The target was a DUF7344 domain-containing protein from Natrialbaceae: MLPLVSEPESLSTLQSTPATETDPATDLLADQQRRTVLEYLVEHDRPVSLVELAEYVTLEQRGHPSGALAATGDALLGTRRRVQLSLRHVHLPALAAADAIDFDVDTNTISLREIGAELLIRR

The starting design was an 83-residue minibinder: SLPEEEIRSFFRNATSLGHLIQIAKDLELSDEMAAKMMREVIRERGISSFGGNVEEVVKKYEKQEKYRKYARILLEVVKELQN

The two are predicted to dock like this:
């Protein structure tokens, strides 16, 4: 019989963290699409287009289910368009405001900044 | 086409007056819908919450064909709300 390594039912002994120093970077990366964007930019060390990011984020959200042959082209196009709008108008502006990326709204081109790469390492 | 509530959500997340113009263009909104959405968000948040100068923003965006219509709609909405 193994010795009781720990009290399994008491592993929830962690005290609540104080709410006085909420890290804004934690809130920024709570959204999965923003995290996925930064991960892609780190892996692809080059400026990328909004269309490229939207396609990647859309496929990443669906690419984990194996055997997903039932998805129709129309459904994927509708989902990609919604992802692209959310990136363009919500998530990329939030990342740019945090200095994590450069977002050129005139060319829809995105580049990683050092702070953006560091956010992923700390997480 | 997106549901009206989803369209409204984009406008509620706008960070500047120019951003309102960009949302309206990217969603390809009708003149009526663009005016409706801009009016609603400016009434809700107040014009000052967007920063900048409306005449300067409109002048900048009018130079670009794709934004010209929506820049003019924004100007009309702001004039209407200043009465």
């Amino acid at each position: 019989m193994l010795p009781l390594v720990s009290e399994p039912e008491s592993l929830s002994t962690l005290q609540s963290t104080p709410a006085t120093e909420t890290d804004p970077a934690t809130d920024l990366l709570a959204d999965q699409q923003r995290r996925t964007v930064l991960e892609y930019l780190v892996e692809h060390d080059r400026p990328v287009s909004l269309v490229e990011l939207a396609e990647y984020v859309t496929l990443e959200q669906r690419g984990h289910p194996s055997g997903a042959l039932a998805a129709t082209g129309d459904a994927l196009l509708g989902t990609r368009r919604r992802v692209q709008l959310s990136l363009r108008h919500v998530h990329l502006p939030a990342l740019a405001a945090a200095d994590a990326i450069d977002f050129d709204v005139d060319t829809n081109t995105i580049s990683l900044r050092e702070i953006g790469a560091e956010l992923l390492i700390r997480r | 086409s997106l549901p009206e509530e989803e369209i409204r959500s984009f406008f509620r997340n706008a960070t500047s007056l120019g951003h309102l113009i960009q949302i309206a263009k990217d969603l390809e909104l009708s003149d009526e819908m663009a005016a409706k959405m801009m009016r609603e968000v400016i009434r809700e948040r107040g014009i000052s919450s967007f920063g900048g100068n409306v005449e300067e923003v409109v002048k900048k965006y009018e130079k670009q064909e794709k934004y010209r219509k929506y820049a003019r709609i924004l100007l009309e909405v702001v004039k209407e709300l200043q009465n």

The site centred on a helical stretch of the target from R82 to P93. On the binder's first helix, E6 formed a salt bridge with target R82, F10 lay against target L85, H89 and V90, and N13 touched V90. From its second helix, H19, I23 and D26 surrounded target H89, with H19 and D26 hydrogen-bonding to it. Binder Q22 and D26 engaged target R88, and binder L27 met target L85.

All structures and effects on binding were computed rather than measured. Every replacement below was made in the binder.

## Trial 1: F10Y, N13Y, L27I

Predicted affinity fell with F10Y, N13Y and L27I. The original residues had covered target L85, H89 and V90. An added hydroxyl, a larger side chain and altered branching may have fitted this largely nonpolar patch poorly, but the variant could not be placed reliably.

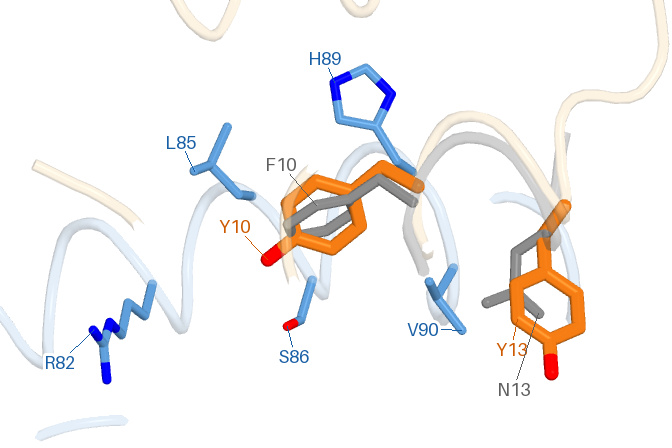
F10Y and N13Y near target L85, H89 and V90, with old side chains gray, new ones orange and target residues blue. Only one of the repeated predictions is pictured each time, with dashes for its possible hydrogen bonds; the discussion ignores those that don't recur across predictions.

## Trial 2: E6A, F10W, H19N

With E6A, F10W and H19N, the modelled interface deteriorated sharply. Alanine could not keep the salt bridge to target R82, tryptophan needed more room than F10, and asparagine lacked the ring that had rested on target H89 and P93. No dependable structure emerged to distinguish these possible causes.

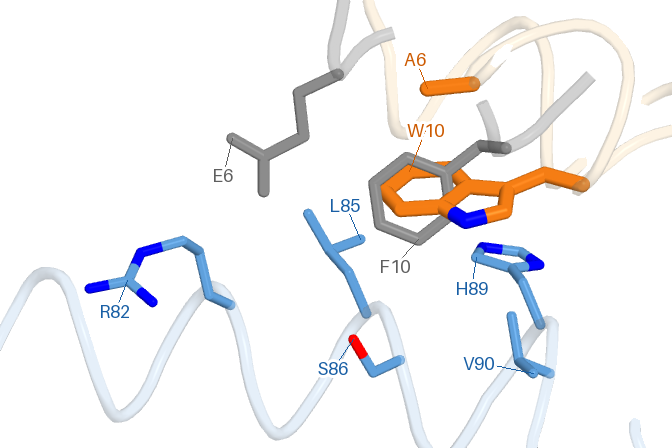
F10W and E6A beside target R82, L85, H89 and V90.

## Trial 3: Q22V, D26H, Y67P

Q22V, D26H and Y67P brought a large fall in predicted affinity. They removed the amide and carboxylate that had held target R88, and put a proline into the binder's fifth helix. Lost polar pairing and helix distortion were both plausible, though the binding geometry was uncertain.

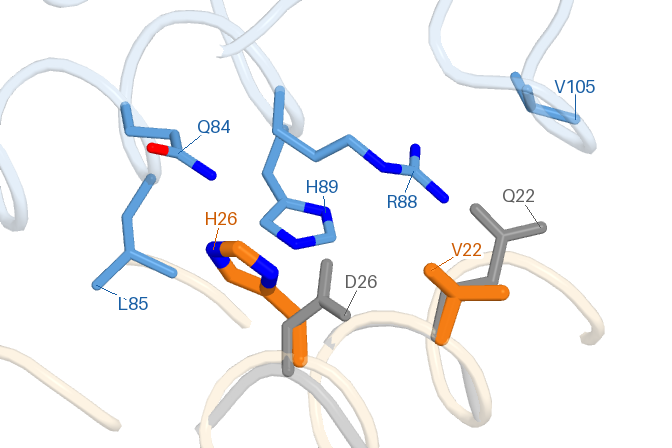
D26H and Q22V, laid onto the earlier pose, near target R88, H89 and V105.

## Trial 4: F10V, Q22E, D26T

The modelled interface deteriorated greatly under F10V, Q22E and D26T. Valine offered target L85, H89 and V90 less surface, and threonine could not reproduce D26's salt bridge to target R88. Whether E22 took over that role was unclear, as the binder had no trustworthy placement.

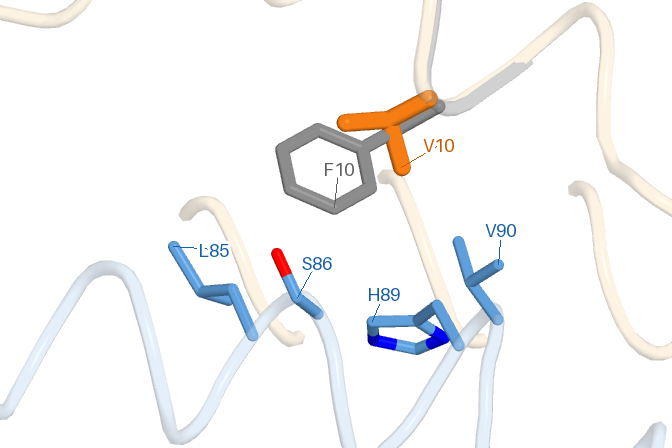
F10V, superimposed on the earlier pose, with target L85, S86, H89 and V90.

## Trial 5: H19F, I23F, Y67S

Predicted affinity fell steeply after H19F, I23F and Y67S. Binder H19 and I23 had both touched target H89, so two phenyl rings may have crowded it while removing a hydrogen bond. The new contacts could not be established.

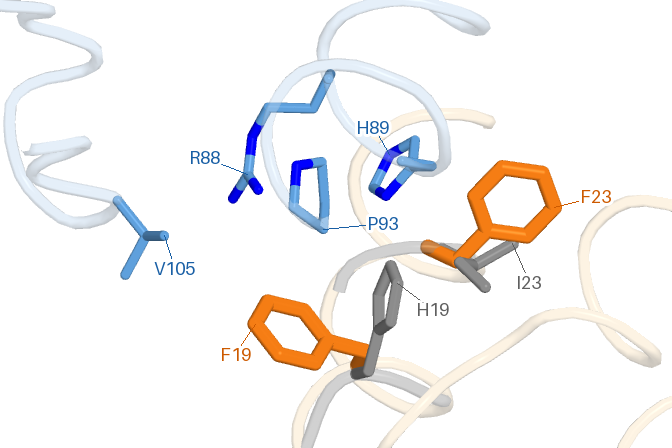
H19F and I23F, laid onto the earlier pose, near target R88, H89 and P93.

## Trial 6: F10W, L27D

Pairing F10W with L27D made the modelled interface deteriorate severely. Both original residues had lain against target L85. A charge beside that leucine would probably be costly, and the larger ring might not fit, but the predicted complex was too uncertain to confirm either.

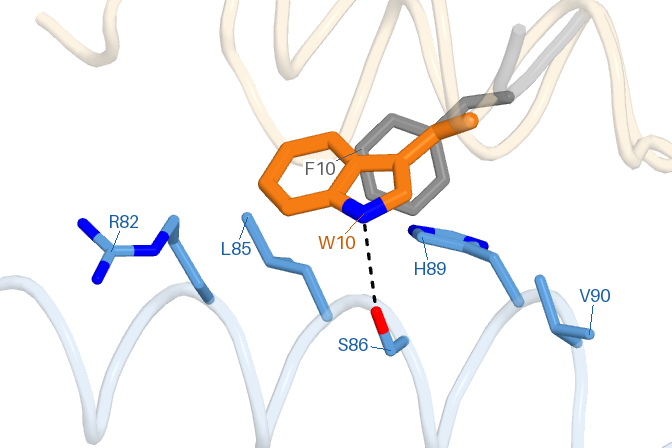
F10W among target R82, L85, S86, H89 and V90.

## Trial 7: Q22K, D26E

Q22K and D26E sent predicted affinity down sharply. Lysine put a positive charge where glutamine had hydrogen-bonded to target R88, and glutamate lengthened the acid that had linked target R88 and H89. Repulsion or poor spacing remained conjectures without a reliable structure.

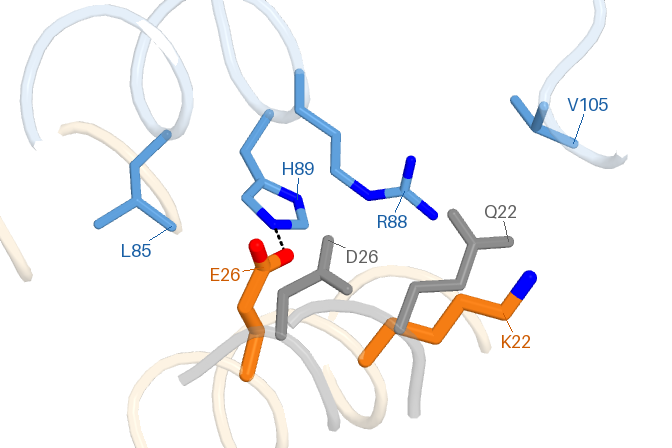
D26E and Q22K beside target L85, R88, H89 and V105.

## Trial 8: P3L, F10L

Predicted affinity was about unchanged by P3L and F10L, and the starting design remained the running best. Position 3 made no steady contact in either form, while L10 only grazed the patch that F10 had covered. The contacts did not explain why this lighter packing was tolerated.

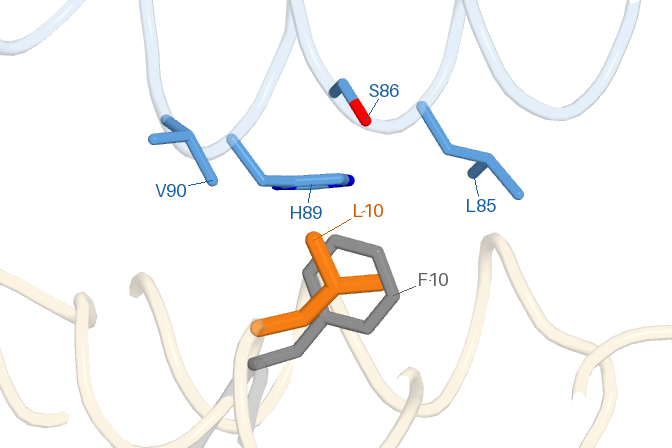
F10L facing target L85, S86, H89 and V90.

## Trial 9: L2F, F10M

The modelled interface deteriorated with L2F and F10M. Binder L2 had only brushed target R82, whereas F10 had been well seated. Exchanging its rigid ring for a flexible chain may have loosened the fit, although the variant's placement was unresolved.

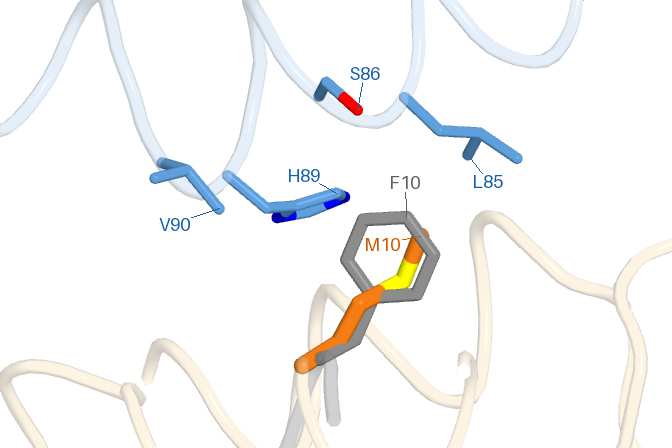
F10M, overlaid on the earlier pose, with target L85, H89 and V90.

## Trial 10: E6W, S9Y

Predicted affinity rose greatly with E6W and S9Y, and both were carried into the new running best. W6 lay against target R82 in place of the salt bridge, and Y9 reached target V90, where serine had made no lasting contact. The binder shifted, and its D26 lost the salt bridge to target R88. The added aromatic surface apparently outweighed two lost charge pairs, though neither replacement was tested alone.

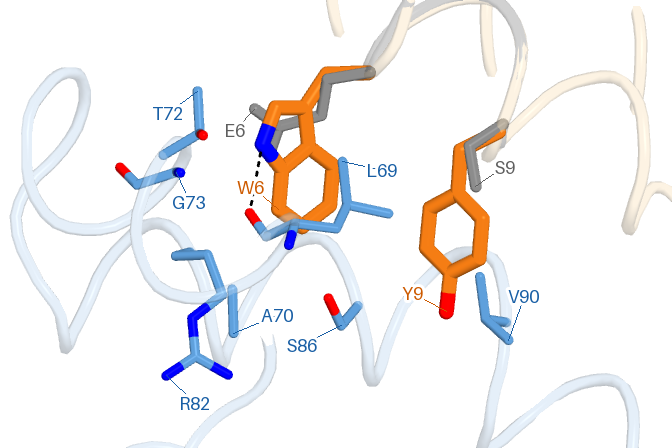
E6W and S9Y near target L69, R82 and V90, with the old binder laid onto the new pose.

## Trial 11: P3Y, I23V, D26E

Against the new running best, P3Y, I23V and D26E lowered predicted affinity. Y3 reached target L76, W6 gained target L76 and L77, and E26 formed a salt bridge with target R81 while keeping the hydrogen bond to H89. However, binder L27 left target L85, and V23 offered target H89 a smaller side chain. Weaker packing along the second helix may have outweighed the gains.

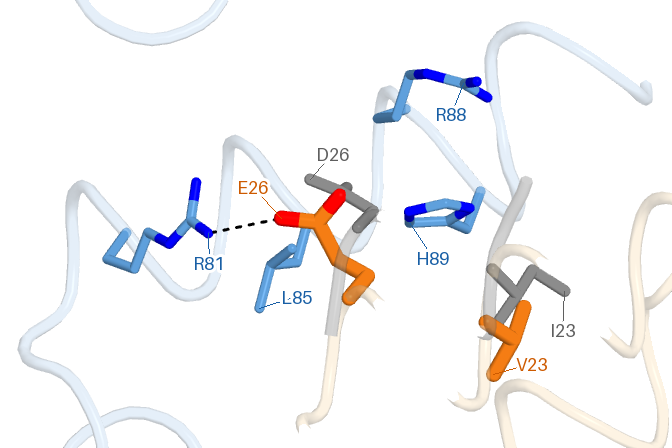
D26E and I23V with target R81, L85, R88 and H89.

## Trial 12: F10V, N13D, L27M

After F10V, N13D and L27M, the modelled interface deteriorated. M27 kept the contact with target L85, but V10 lost it and only skimmed target H89 and V90, while D13 scarcely reached V90. The binder moved, and Q22 lost its hydrogen bond to target R88. Thinner coverage around V90 was a likely contributor.

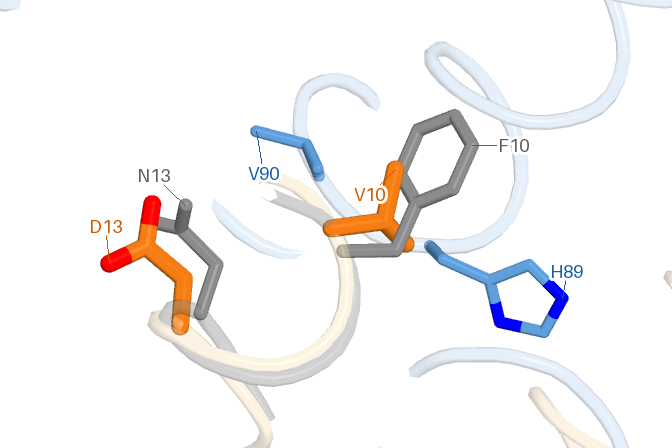
F10V and N13D by target H89 and V90, with the old binder overlaid on the new pose.

## Trial 13: L2E, D26E, Q64W

L2E, D26E and Q64W produced a steep fall in predicted affinity, leaving no credible binding geometry. Of the original residues, only D26 had held a steady contact, with target H89. Every variant containing D26E lost ground, which suggested a preference for the shorter acid, but other replacements always accompanied it.

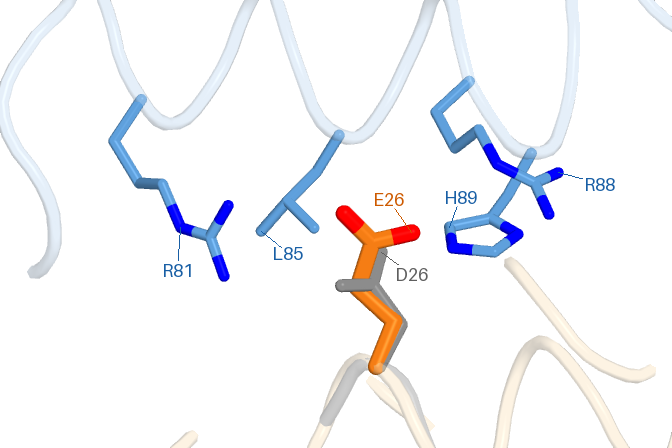
D26E, laid onto the earlier pose, near target R81, R88 and H89.

## Trial 14: Y9D, Q64H

The modelled interface deteriorated markedly with Y9D and Q64H. Aspartate gave up the tyrosine's contact with target V90, and the binder shifted, restoring the salt bridge from D26 to target R88. Position 64 had no steady contact before or after, so loss of the ring at position 9 was the likelier cause.

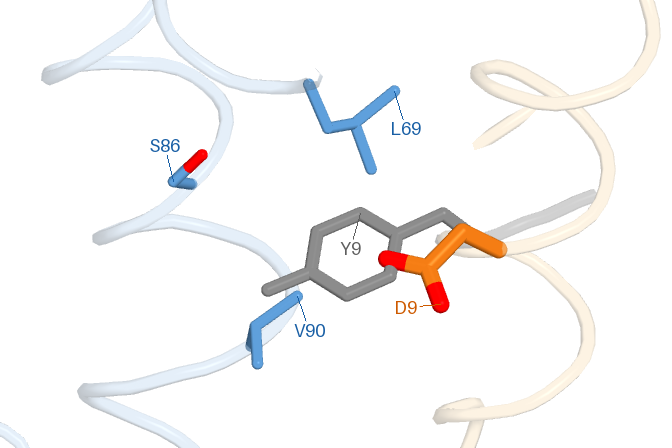
Y9D alongside target L69, S86 and V90.

## Trial 15: S1T, F10L, H19R

Predicted affinity fell under S1T, F10L and H19R. T1 merely brushed target R81. L10 kept target L85 but lost H89 and V90, while R19 still hydrogen-bonded to target H89 but left P93. Binder Q22 also lost its bond to target R88. The two original rings seemed to cover this surface better, despite new contacts from binder P3 and W6.

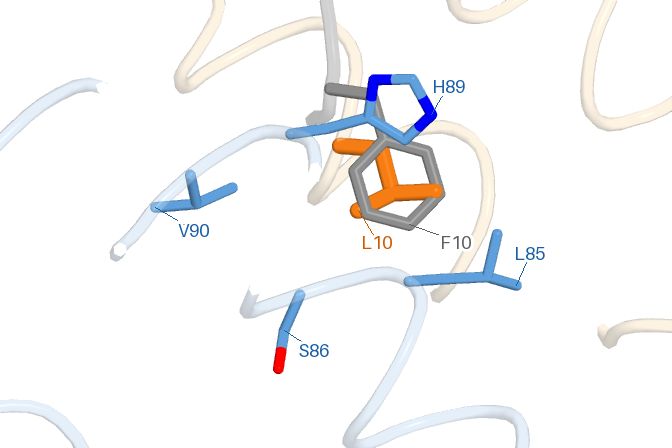
F10L next to target L85, S86, H89 and V90.

## Trial 16: P3I, I23T

P3I and I23T caused the modelled interface to deteriorate. I3 reached target L76, and W6 gained target T72, L76 and L77. Meanwhile, T23 exchanged packing against target H89 for a hydrogen bond, and binder L27 lost target L85. As in trial 11, gains near the binder's N-terminus may not have repaid losses along the second helix.

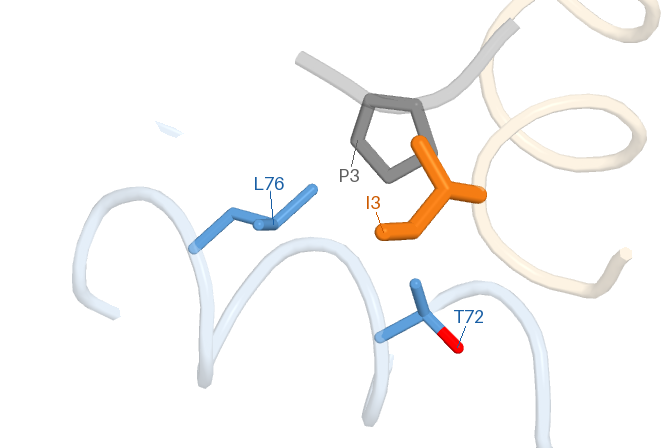
P3I beside target T72 and L76.

## Trial 17: N13H, Q22M, F50L

With N13H, Q22M and F50L, the modelled interface improved, and all three joined the running best. H13 retained the contact with target V90, M22 traded a hydrogen bond to target R88 for nonpolar contact with V105, and position 50 stayed out of the interface. The binder shifted, bringing L2 onto target L76 and W6 onto L77, and D26 regained its salt bridge to R88. Broader hydrophobic coverage probably helped, but no single replacement could be credited.

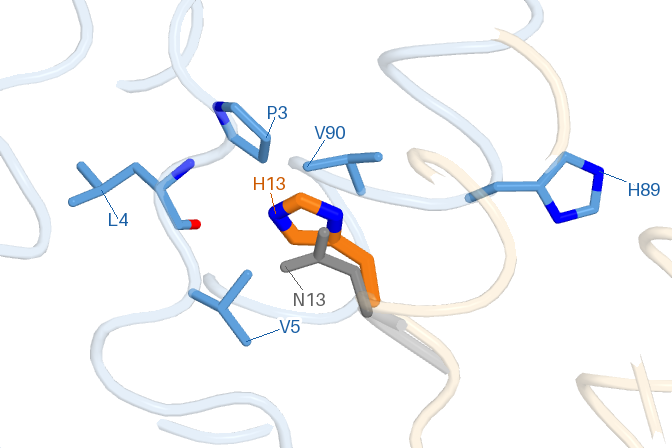
N13H near target L4, V5, H89 and V90, with the old binder laid onto the new pose.

## Trial 18: W6L, Y9Q, F10S

Predicted affinity fell heavily with W6L, Y9Q and F10S. In the running best, W6 had touched target L69, T72, G73 and L77 and hydrogen-bonded to the L69 backbone. In the shifted complex, L6 met target L85 and S86 instead, Q9 hardly reached V90, and S10 retained only H89. Binder L2 also left target L76 and L77. Removing three rings together appeared to undo much of the first helix's packing.

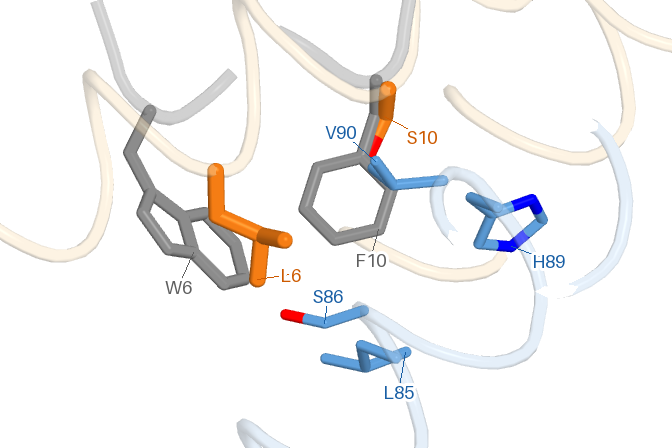
W6L and F10S by target L85, S86, H89 and V90, with the old binder superimposed on the new pose.

## Trial 19: W6T, T15H, L50T

The modelled interface deteriorated following W6T, T15H and L50T. H15 made fuller contact with target P93, but T6 kept none of the tryptophan's contacts, and position 50 still had none. As the binder moved, L2 lost target L76 and L77, and F10 lost target H89. Threonine was probably too small to anchor this end of the helix.

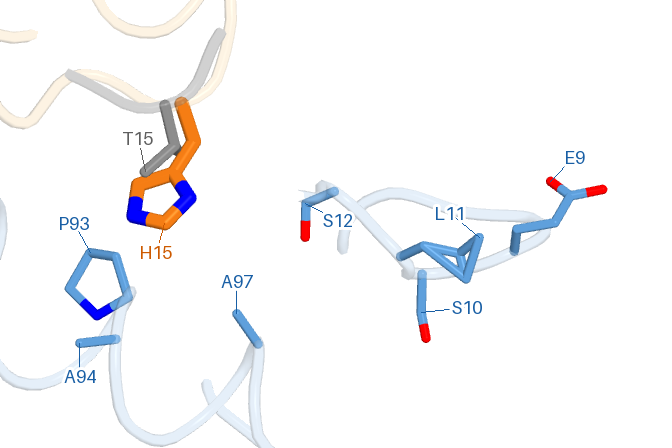
T15H near target L11, P93, A94 and A97.

## The overall best design

The best design came from trial 17 and carried E6W, S9Y, N13H, Q22M and F50L. Its predicted affinity was far above that of the starting design, and its interface was modelled with confidence.

Its sequence was: SLPEEWIRYFFRHATSLGHLIMIAKDLELSDEMAAKMMREVIRERGISSLGGNVEEVVKKYEKQEKYRKYARILLEVVKELQN

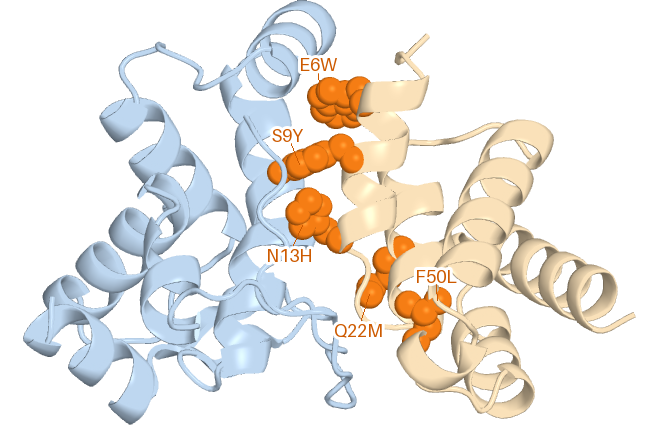
The final complex, with the target pale blue, the binder pale orange and side chains that differ from the start as orange spheres.

## What the target wants from a binder

The predictions favored an aromatic face on the binder's first helix: tryptophan at 6 against target L69, T72, G73 and L77, tyrosine at 9 across L69 and V90, and phenylalanine at 10 over L85, S86, H89 and V90. Leucine at 10 was tolerated in only one combination. Binder L2 and P3 extended this face to target L76, and H13 bordered V90.

On the second helix, they favored enclosing target H89 with a hydrogen-bonding histidine at 19, isoleucine at 23 and a short acid at 26 that could also pair with target R88. Nonpolar side chains suited 22 and 27, facing target V105 and L85, while Y67 on the fifth helix added a hydrogen bond to R88.

The predictions disfavored small or charged substitutes for the three aromatics, changes to the residues enclosing H89, and extra salt bridges or peripheral contacts gained at the expense of central packing. Because every trial combined replacements, these preferences for individual positions remained inferences.